# Designing an antibody Fv against an acyl-CoA thioesterase

The target is an acyl-CoA thioesterase from Azovibrio restrictus, a member of a class of enzymes that hydrolyze thioesters of coenzyme A.

Target sequence: MPKEENMFGDIFGGWVMAHVDLAGGVEAMRYSRGRVATVAVNAFQFHQPVSSGDVVSFYARVLSVGRTSMTIAVEVYAERHPQNPVTVKVTEATLTYVAMGPDGNKRDVPRENA

Starting Fv, heavy and light variable domains: VH: QVQLVQSGAEVKKPGESVKVSCKASGYTFTNYNMHWVRQAPGQGLEWMGWINPNEGVTQYNEKFKGRVTITADKSTSTAYMELSSLRSEDTAVYYCARLFLRTAYWGQGTTVTVSS VL: DIQMTQSPSSLSASVGDRVTITCKASQNIYRFLAWYQQKPGKAPKLLISSASTLASGVPSRFSGSGSGTDFTLTISSLQPEDFATYFCQQDKDLRLTFGQGTKVEIK

This is the structural model for those sequences.
């Protein structure tokens, strides 16, 4: 049970924000091959609410890389009416993560991803 | 408004090097990666590499590894791409580009001609 | 690296025609695909980002669709100024790759 997931507001909308951070964090962990920590939510745009019965998908990619930091874009789509699907973008966000070492200090992001 | 202004056309011989500059204005230079992309005559676009100007972090296309060096000067908001050991097939238009989310800004291009 | 394959490599069409260009990625790029227009002697101009998001100032006759590996650019009613070469580009990976281009010629 992760104890250190970030929450960025009240309960309304909190589910989306928590999953945005999870998706961004997973991408940052994959890119840096190790532990990361969220240090900023640079931008968050909510376009539409998530409705009951939606299939929600979170897509993440690396936007930029610094020495220890990564900026990740996350786009969130909802597929409505599975029998006649309509896909809409519900949220987009930009988050910054830092790579963390086993001692709890920052570490360099690897330059070569094999 | 965001502008990327590149240095002028170059004519080179095989084995020489070329260094193309790209001066950025209208935005905070250190906040965005700068990409370099080239286009040979009648051909498609080919990514060469990027730099994070804040810390000088780079990544290069393996095709050019060992021949390309991308640098940035924060004090002049200028990125540079240097290609060494030029061959005739390096004849192309070279672009700098700021590609971020829903926006794309391209320099005007720099024609580099390599001929014996 | 992610390979991008466009088809057709060229096409001829008349003003008012509906034009469709396809782009296929060698692996899943989700929705991380852009479309560019390039006219001779000019830098590429962004038309569409994230597969379907129209860039600022781009006419609504341009649209994009697709996800995963298969993507489509559509020009609903071709205009004389749309004579150009069109490129797809993936930005799922910071190691960018482009399709080889589609030249649209007006009859």
């Amino acid at each position: 049970m992760p104890k250190e997931e970030n929450m960025f507001g009240d309960i309304f909308g909190g589910w989306v924000m928590a999953h945005v951070d999870l998706a961004g964090g997973v991408e940052a962990m994959r890119y840096s091959r190790g532990r990361v920590a969220t240090v900023a939510v640079n931008a968050f745009q909510f376009h539409q609410p998530v409705s009951s019965g939606d299939v929600v998908s979170f897509y993440a990619r690396v936007l930029s890389v610094g020495r220890t930091s990564m900026t990740i874009a996350v786009e969130v789509y909802a597929e409505r009416h599975p029998q006649n699907p309509v896909t809409v973008k519900v949220t987009e966000a930009t988050l910054t993560y830092v790579a963390m070492g086993p001692d709890g200090n920052k570490r360099d992001v690897p330059r070569e991803n094999a | 408004q965001v502008q990327l202004v590149q240095s002028g056309a170059e004519v080179k011989k095989p084995g020489e090097s070329v260094k193309v500059s790209c001066k950025a204005s209208g935005y905070t230079f250190t906040n965005y990666n700068m990409h370099w992309v080239r286009q040979a005559p009648g051909q498609g676009l080919e990514w060469m590499g990027w730099i994070n100007p804040n810390e000088g972090v780079t990544q290069y296309n393996e095709k050019f590894k060992g021949r390309v060096t991308i640098t940035a000067d924060k004090s002049t908001s200028t990125a540079y791409m240097e290609l060494s050991s030029l061959r005739s097939e390096d004849t192309a238009v070279y672009y700098c580009a700021r590609l971020f989310l829903r926006t794309a800004y391209w320099g005007q291009g720099t024609t580099v001609t390599v001929s014996s | 690296d992610i390979q991008m394959t466009q088809s057709p490599s060229s096409l001829s069409a008349s003003v008012g025609d509906r034009v469709t260009i396809t782009c296929k990625a060698s692996q899943n790029i989700y929705r991380f695909l852009a479309w560019y227009q390039q006219k001779p002697g000019k830098a590429p101009k962004l038309l569409i980002s994230s597969a379907s998001t129209l860039a600022s100032g781009v006419p609504s006759r341009f649209s994009g669709s697709g996800s995963g590996t298969d993507f489509t650019l559509t020009i609903s009613s071709l205009q004389p100024e749309d004579f150009a070469t069109y490129f797809c580009q993936q930005d799922k990976d910071l190691r960018l790759t482009f399709g080889q281009g589609t030249k649209v010629e007006i009859k």

The site lies mostly on β-strands, taking in target Tyr59 through Val65 along with Glu75, Tyr77, Lys89, Glu92 and Thr94. It also includes target Glu27 on a helix and the loop residues Gly66, Arg67 and Arg111 through Asn113.

All structures and binding effects described here are computed, and none is measured. Binder residues are labelled heavy or light and numbered sequentially along each chain. Each mutant is made from the best design so far, the incumbent, and compared with it.

## 1. Light Asp93Arg

Light Asp93, in CDR-L3, has no steady contact with the target. For the Asp93Arg mutant, the predicted affinity holds steady. The arginine finds no lasting partner either, which may be why reversing the charge matters so little. Elsewhere, heavy Trp50 meets target Val65 and light Lys92 hydrogen-bonds to the backbone of target Ala60, without evident benefit. The starting design remains the incumbent.

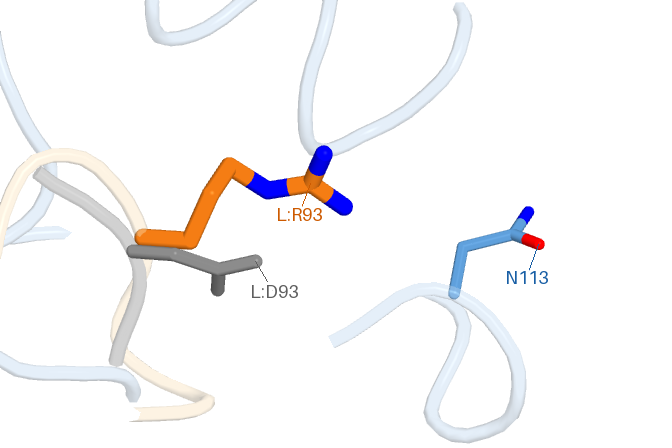
Light Asp93Arg beside target Asn113, with the old side chain in gray, the new one in orange and the target in blue. Here and below, any dashes link polar atoms that lie close in one sampled model; only those that persist from model to model count as bonds in the text.

## 2. Light Phe32Leu

Light Phe32, in CDR-L1, lies against target Tyr59, Ala60, Arg61 and Glu75. Applied to this binder, Phe32Leu is predicted to be highly detrimental to binding. The mutant cannot be placed on the target with confidence, so its contacts are unknown. Leucine is hydrophobic too, but probably cannot reproduce the fit of the flat ring.

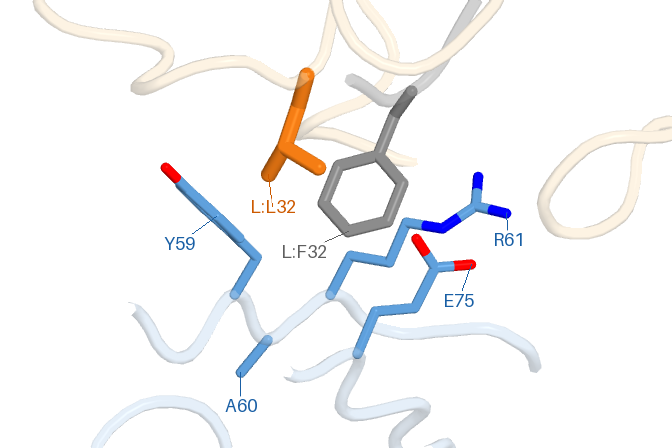
Light Phe32Leu with target Tyr59, Ala60, Arg61 and Glu75.

## 3. Light Asp91Leu

Light Asp91, in CDR-L3, holds target Arg61 through a salt bridge and a hydrogen bond from its own backbone. The Asp91Leu mutant's computed affinity appears about the same as the incumbent's. The backbone bond survives, and leucine rests against the arginine, so packing may make up for the lost charge pair. The extra contacts seen in mutant 1 also appear. Aspartate is retained.

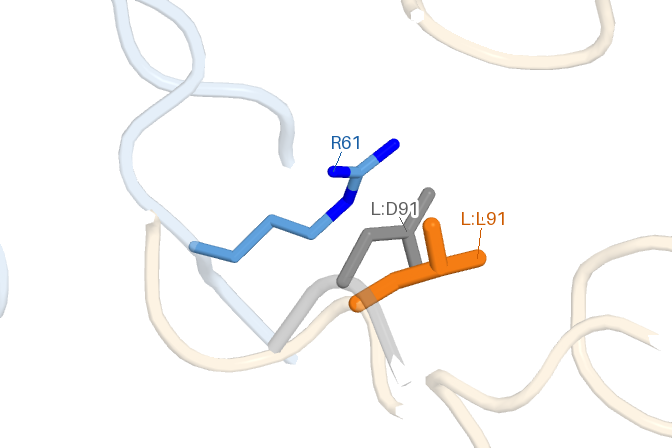
Light Asp91Leu with target Arg61.

## 4. Light Leu94Phe

Light Leu94, in CDR-L3, sits against target Val62 and Leu63. For the Leu94Phe mutant, the predicted affinity declines sharply, and no reliable bound arrangement emerges. A hydrophobic patch does not necessarily welcome a larger hydrophobic residue: the rigid ring may simply not fit the space that leucine fills.

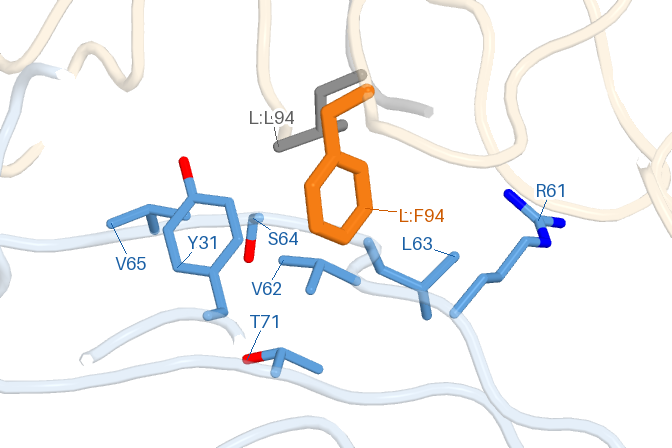
Light Leu94Phe laid onto the incumbent's pose, with target Tyr31, Arg61 through Val65, and Thr71.

## 5. Heavy Val57Asp

Heavy Val57, in CDR-H2, rests on target Gly66. The Val57Asp replacement is predicted to do severe harm to binding. The resulting complex is too uncertain for its contacts to be read. Glycine lets a neighbor come close to the backbone, and a plausible explanation is that a polar group gives up water there with too little in return.

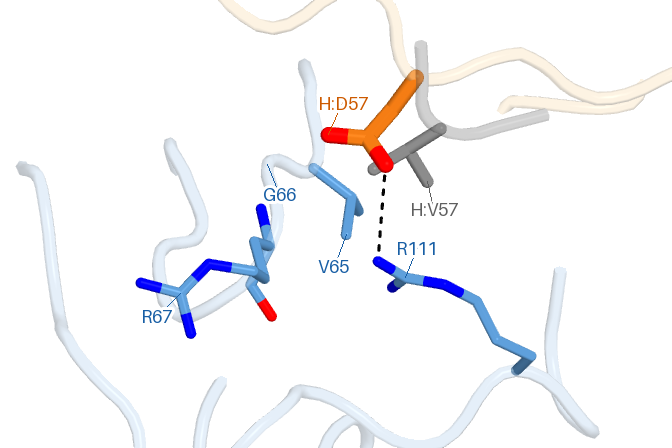
Heavy Val57Asp with target Val65, Gly66, Arg67 and Arg111.

## 6. Light Arg31Val

Light Arg31, in CDR-L1, lies along target Tyr77 and hydrogen-bonds to it. Compared with the incumbent, the Arg31Val mutant has a higher modelled affinity. Valine gives up the hydrogen bond but touches target Tyr59 as well as Tyr77. A compact nonpolar side chain probably suits these aromatic rings better than a long, flexible, charged one. This mutant becomes the incumbent.

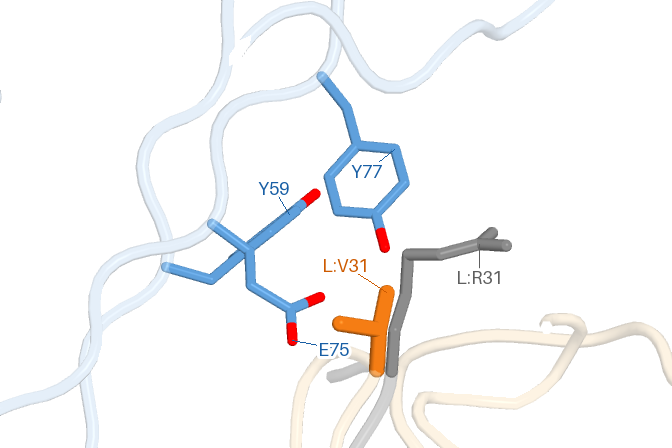
Light Arg31Val with target Tyr59, Glu75 and Tyr77.

## 7. Light Tyr30Phe

Light Tyr30, in CDR-L1, leans on target Tyr59. For the Tyr30Phe mutant, the expected affinity is essentially unchanged. Phenylalanine makes the same contact, suggesting that the ring does the work and the hydroxyl adds little. The incumbent keeps its tyrosine.

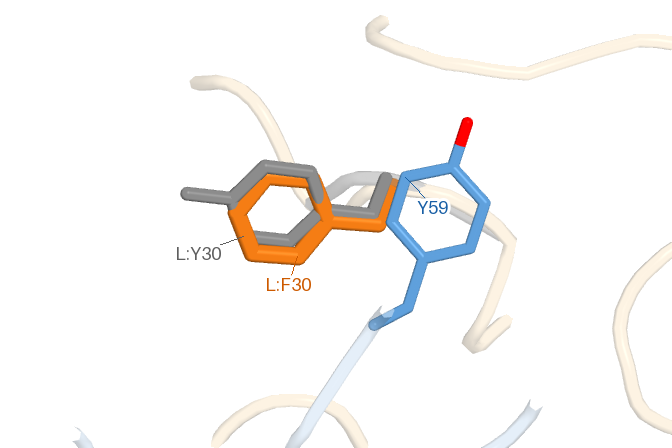
Light Tyr30Phe with target Tyr59.

## 8. Light Thr53Val

Light Thr53, in CDR-L2, only grazes target Lys89. Applied to the incumbent, Thr53Val is predicted to be detrimental to binding. Valine, which has nearly the same shape with a methyl in place of the hydroxyl, makes equally marginal contact. The contacts do not explain the loss.

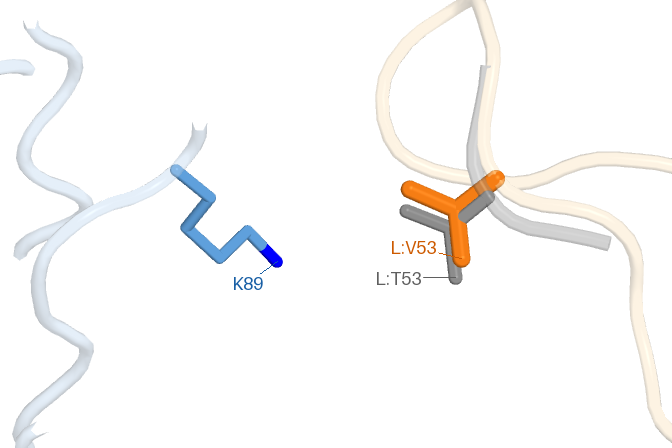
Light Thr53Val with target Lys89.

## 9. Light Phe32Tyr

This replacement adds a hydroxyl to light Phe32, the ring that covers target Tyr59, Ala60, Arg61 and Glu75. The mutant's computed affinity is far lower than the incumbent's, and its position on the target is uncertain. Taken with the leucine result, this suggests a closely fitted site where neither hydrophobicity nor aromaticity alone is enough.

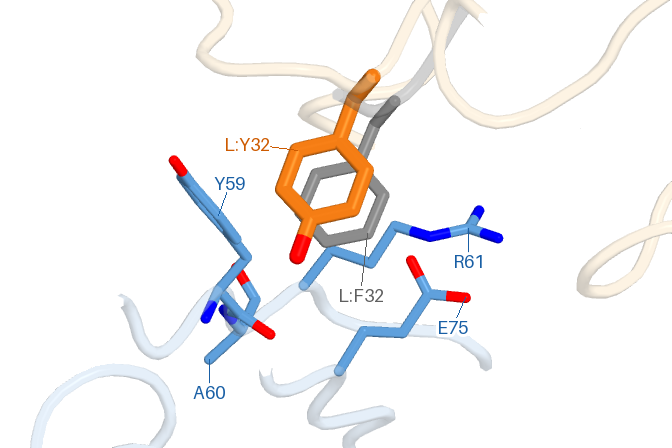
Light Phe32Tyr with target Tyr59, Ala60, Arg61 and Glu75.

## 10. Heavy Phe100Tyr

Heavy Phe100, in CDR-H3, packs against target Leu63. For the Phe100Tyr mutant, the predicted affinity improves. Tyrosine keeps that contact and gains no new partner, so the contacts leave the benefit unexplained. Its hydroxyl may give an exposed ring edge a better match to water. The replacement joins light Val31 in the new incumbent.

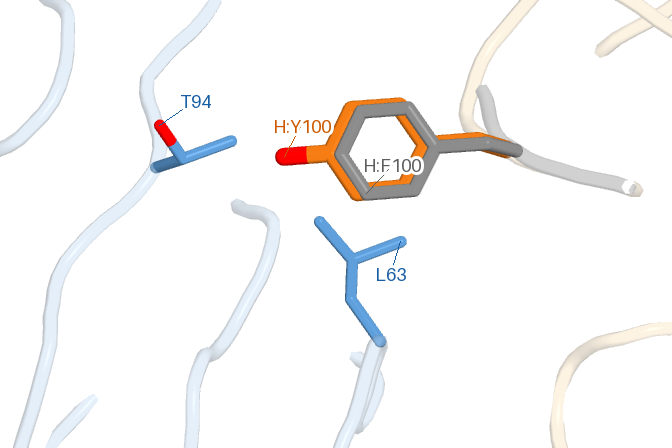
Heavy Phe100Tyr with target Leu63 and Thr94.

## 11. Light Lys92Arg

Light Lys92, in CDR-L3, forms a salt bridge with target Glu27. In this binder, Lys92Arg is predicted to be neutral for binding. Arginine preserves the bridge but also comes near target Arg30, whose like charge may offset any advantage of the broader guanidinium group. Lysine stays.

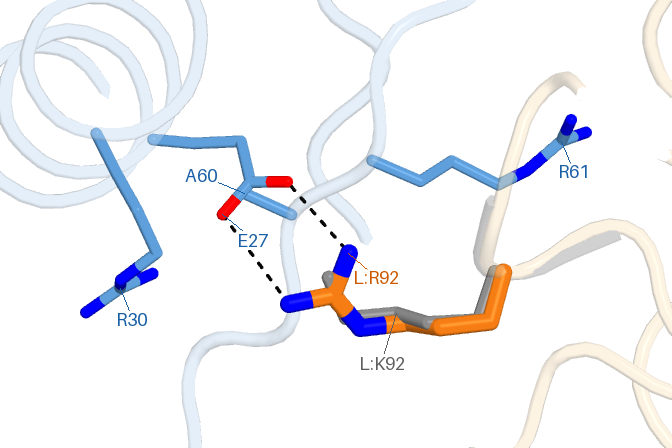
Light Lys92Arg with target Glu27, Arg30, Ala60 and Arg61.

## 12. Light Phe32Val

Here a short, branched side chain replaces the light Phe32 ring that spans target Tyr59, Ala60, Arg61 and Glu75. The mutant's modelled affinity falls far below the incumbent's. Valine reaches only target Arg61. Light Val31 also loses target Tyr77, and light Lys92 loses its salt bridge.

Light Asp93 now pairs with target Arg30 but approaches the like charge of target Glu27, while heavy Val57 reaches target Arg67. These shifts suggest that the phenyl ring helps seat the surrounding loops.

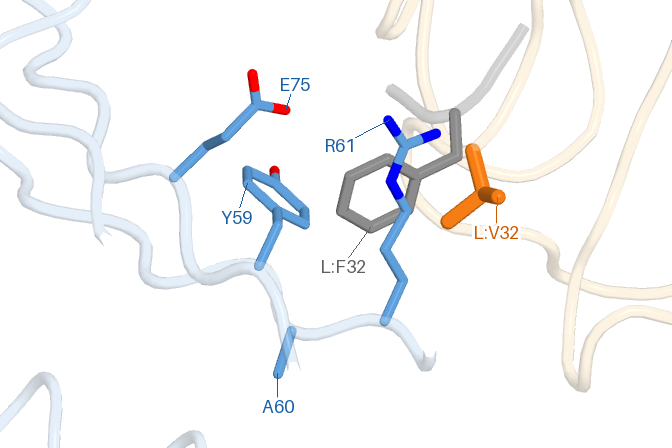
Light Phe32Val with target Tyr59, Ala60, Arg61 and Glu75.

## 13. Heavy Val57Ser

In the present incumbent, heavy Val57 touches target Gly66 and Arg111. For the Val57Ser mutant, the predicted affinity drops steeply. Serine hydrogen-bonds to target Arg111, but the packing disappears, as does a bond from heavy Asn33 to the backbone of target Leu63. As with aspartate, a polar side chain seems a poor substitute for valine's nonpolar bulk.

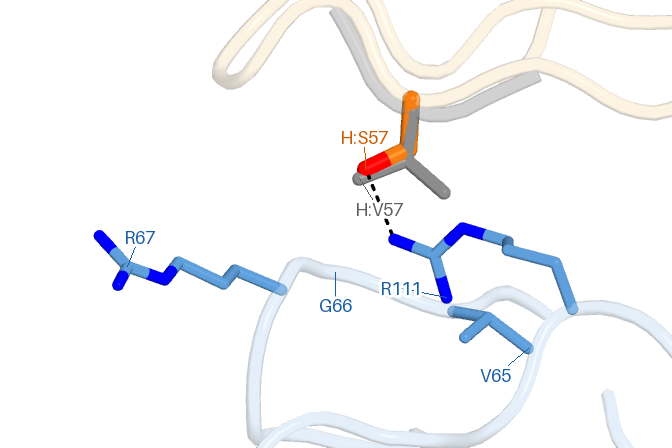
Heavy Val57Ser with target Val65, Gly66, Arg67 and Arg111.

## 14. Light Ser50Phe

Light Ser50, in CDR-L2, hydrogen-bonds to target Glu75. Applied to the incumbent, Ser50Phe is expected to be strongly detrimental to binding. The new ring lies against that glutamate, which loses both the hydrogen bond and its contact with light Phe32. Heavy Asn33 loses its bond to the target backbone, although light Asp91 gains packing with target Arg61. The bulky ring probably crowds its neighbor while covering a carboxylate that prefers a polar partner.

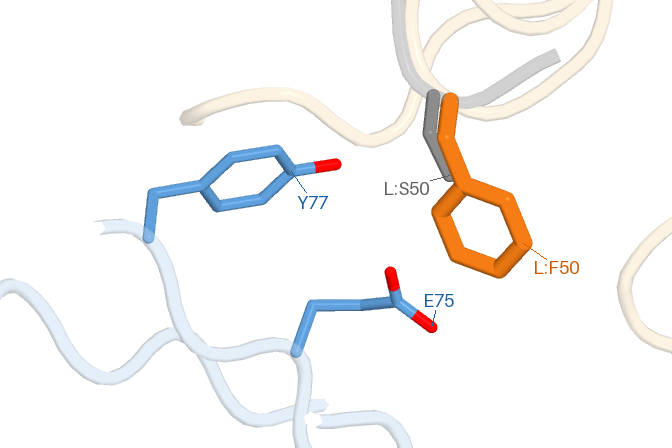
Light Ser50Phe with target Glu75 and Tyr77.

## 15. Light Val31Gly

Light Val31 contacts target Tyr59 and Tyr77, and Val31Gly removes its side chain. The computed affinity is much lower than the incumbent's. Glycine makes no lasting contact, and added packing between light Asp91 and target Arg61 does not compensate. The result supports the idea that valine contributes through its own packing, beyond merely removing arginine, though glycine may also loosen the loop.

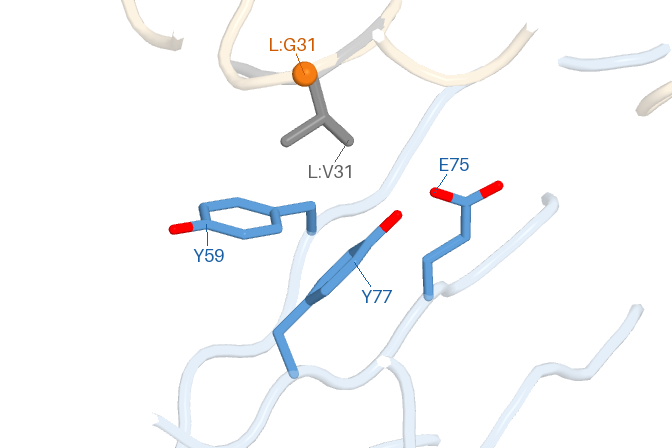
Light Val31Gly with target Tyr59, Glu75 and Tyr77.

## 16. Light Asp91Glu

Light Asp91 forms a salt bridge with target Arg61, and glutamate lengthens it by a methylene group. For this mutant, the predicted affinity stays about level. Packing and a backbone hydrogen bond to the arginine replace the bridge, as seen with leucine, so the charge pair appears dispensable.

Elsewhere, heavy Val57 reaches target Arg67, and heavy Gln59 and light Lys92 gain bonds to the target backbone while heavy Asn33 loses its own. The incumbent is unchanged.

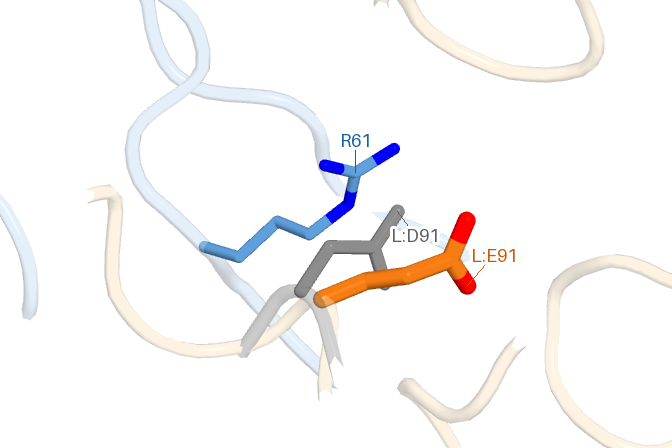
Light Asp91Glu with target Arg61.

## 17. Heavy Asn33Leu

Heavy Asn33, in CDR-H1, touches target Ser64 and hydrogen-bonds to the backbone of target Leu63. Applied to this binder, Asn33Leu is predicted to be beneficial for binding. Leucine stays against target Ser64 without the hydrogen bond, and heavy Val57 extends its contact to target Arg67. The lost bond comes and goes among earlier mutants and may be worth little, whereas a nonpolar side chain of similar size is probably easier to bury. This mutant becomes the incumbent.

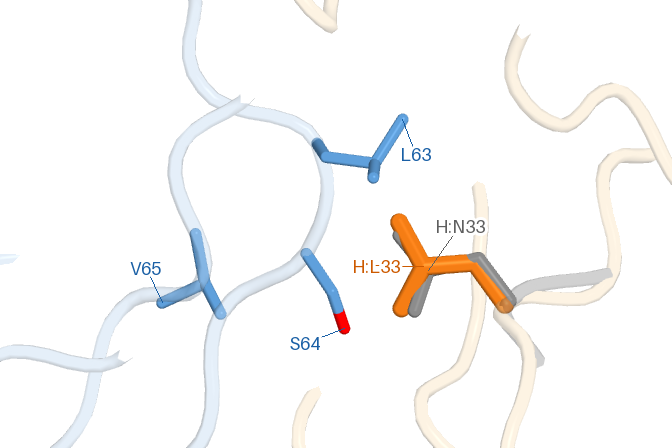
Heavy Asn33Leu with target Leu63, Ser64 and Val65.

## 18. Light Lys92Arg

Light Lys92 still pairs with target Glu27, and Lys92Arg is now tried with heavy Leu33 in place. The mutant's modelled affinity seems about equal to the incumbent's. Arginine again keeps the salt bridge while approaching target Arg30, so the same balance of attraction and repulsion probably applies. Lysine is retained.

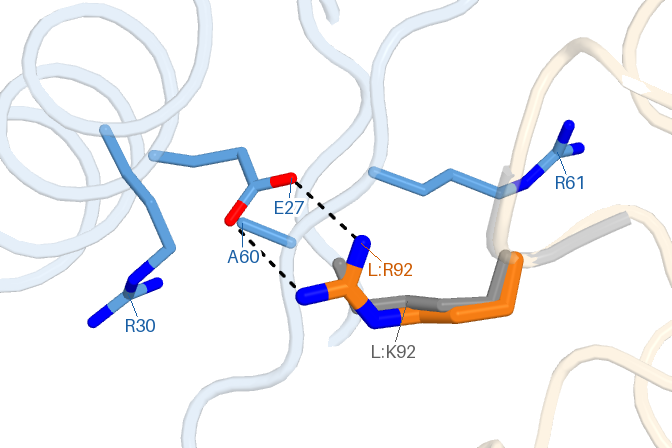
Light Lys92Arg with target Glu27, Arg30, Ala60 and Arg61.

## The final design and what the target wants

The best design carries light Arg31Val, heavy Phe100Tyr and heavy Asn33Leu. It is predicted to bind far better than the starting Fv, and its interface is modelled with confidence.

Final sequence: VH: QVQLVQSGAEVKKPGESVKVSCKASGYTFTNYLMHWVRQAPGQGLEWMGWINPNEGVTQYNEKFKGRVTITADKSTSTAYMELSSLRSEDTAVYYCARLYLRTAYWGQGTTVTVSS VL: DIQMTQSPSSLSASVGDRVTITCKASQNIYVFLAWYQQKPGKAPKLLISSASTLASGVPSRFSGSGSGTDFTLTISSLQPEDFATYFCQQDKDLRLTFGQGTKVEIK

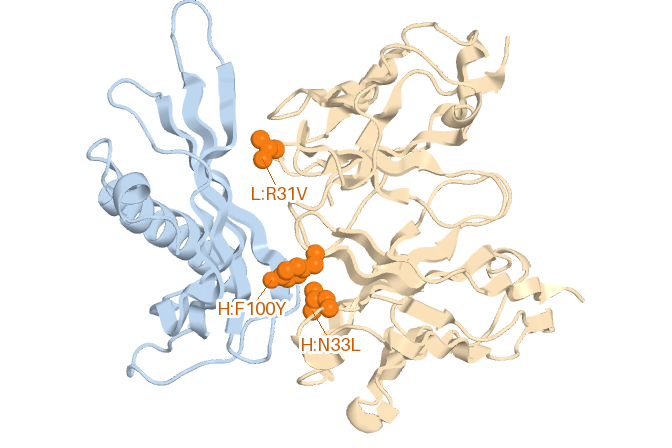
The whole final complex, with the target in pale blue, the binder in pale orange and the side chains that differ from the start as orange spheres.

The predictions favor closely fitted, largely nonpolar side chains over the target's strands. In the light chain, that means phenylalanine at 32 across target Tyr59 through Arg61 and Glu75, valine at 31 against target Tyr59 and Tyr77, and leucine at 94 on target Val62 and Leu63. In the heavy chain, it means tyrosine at 100 on target Leu63, leucine at 33 on target Ser64, and valine at 57 against target Gly66, Arg67 and Arg111.

Among the polar positions, the predictions favor a small hydrogen-bonding residue at light 50, facing target Glu75, and threonine over valine at light 53. Either lysine or arginine at light 92 can pair with target Glu27, and light 30, 91 and 93 tolerate the replacements tried. Heavy Asn52 and Glu55 bond to the target backbone, and heavy Arg102 pairs with target Glu92, but their importance is untested.

The changes to avoid, according to these predictions, are reshaping light Phe32, placing bulky rings at light 50 or 94, removing the side chain at light 31, and making heavy 57 polar. On this surface, well-fitted packing is often expected to be worth more than an extra hydrogen bond.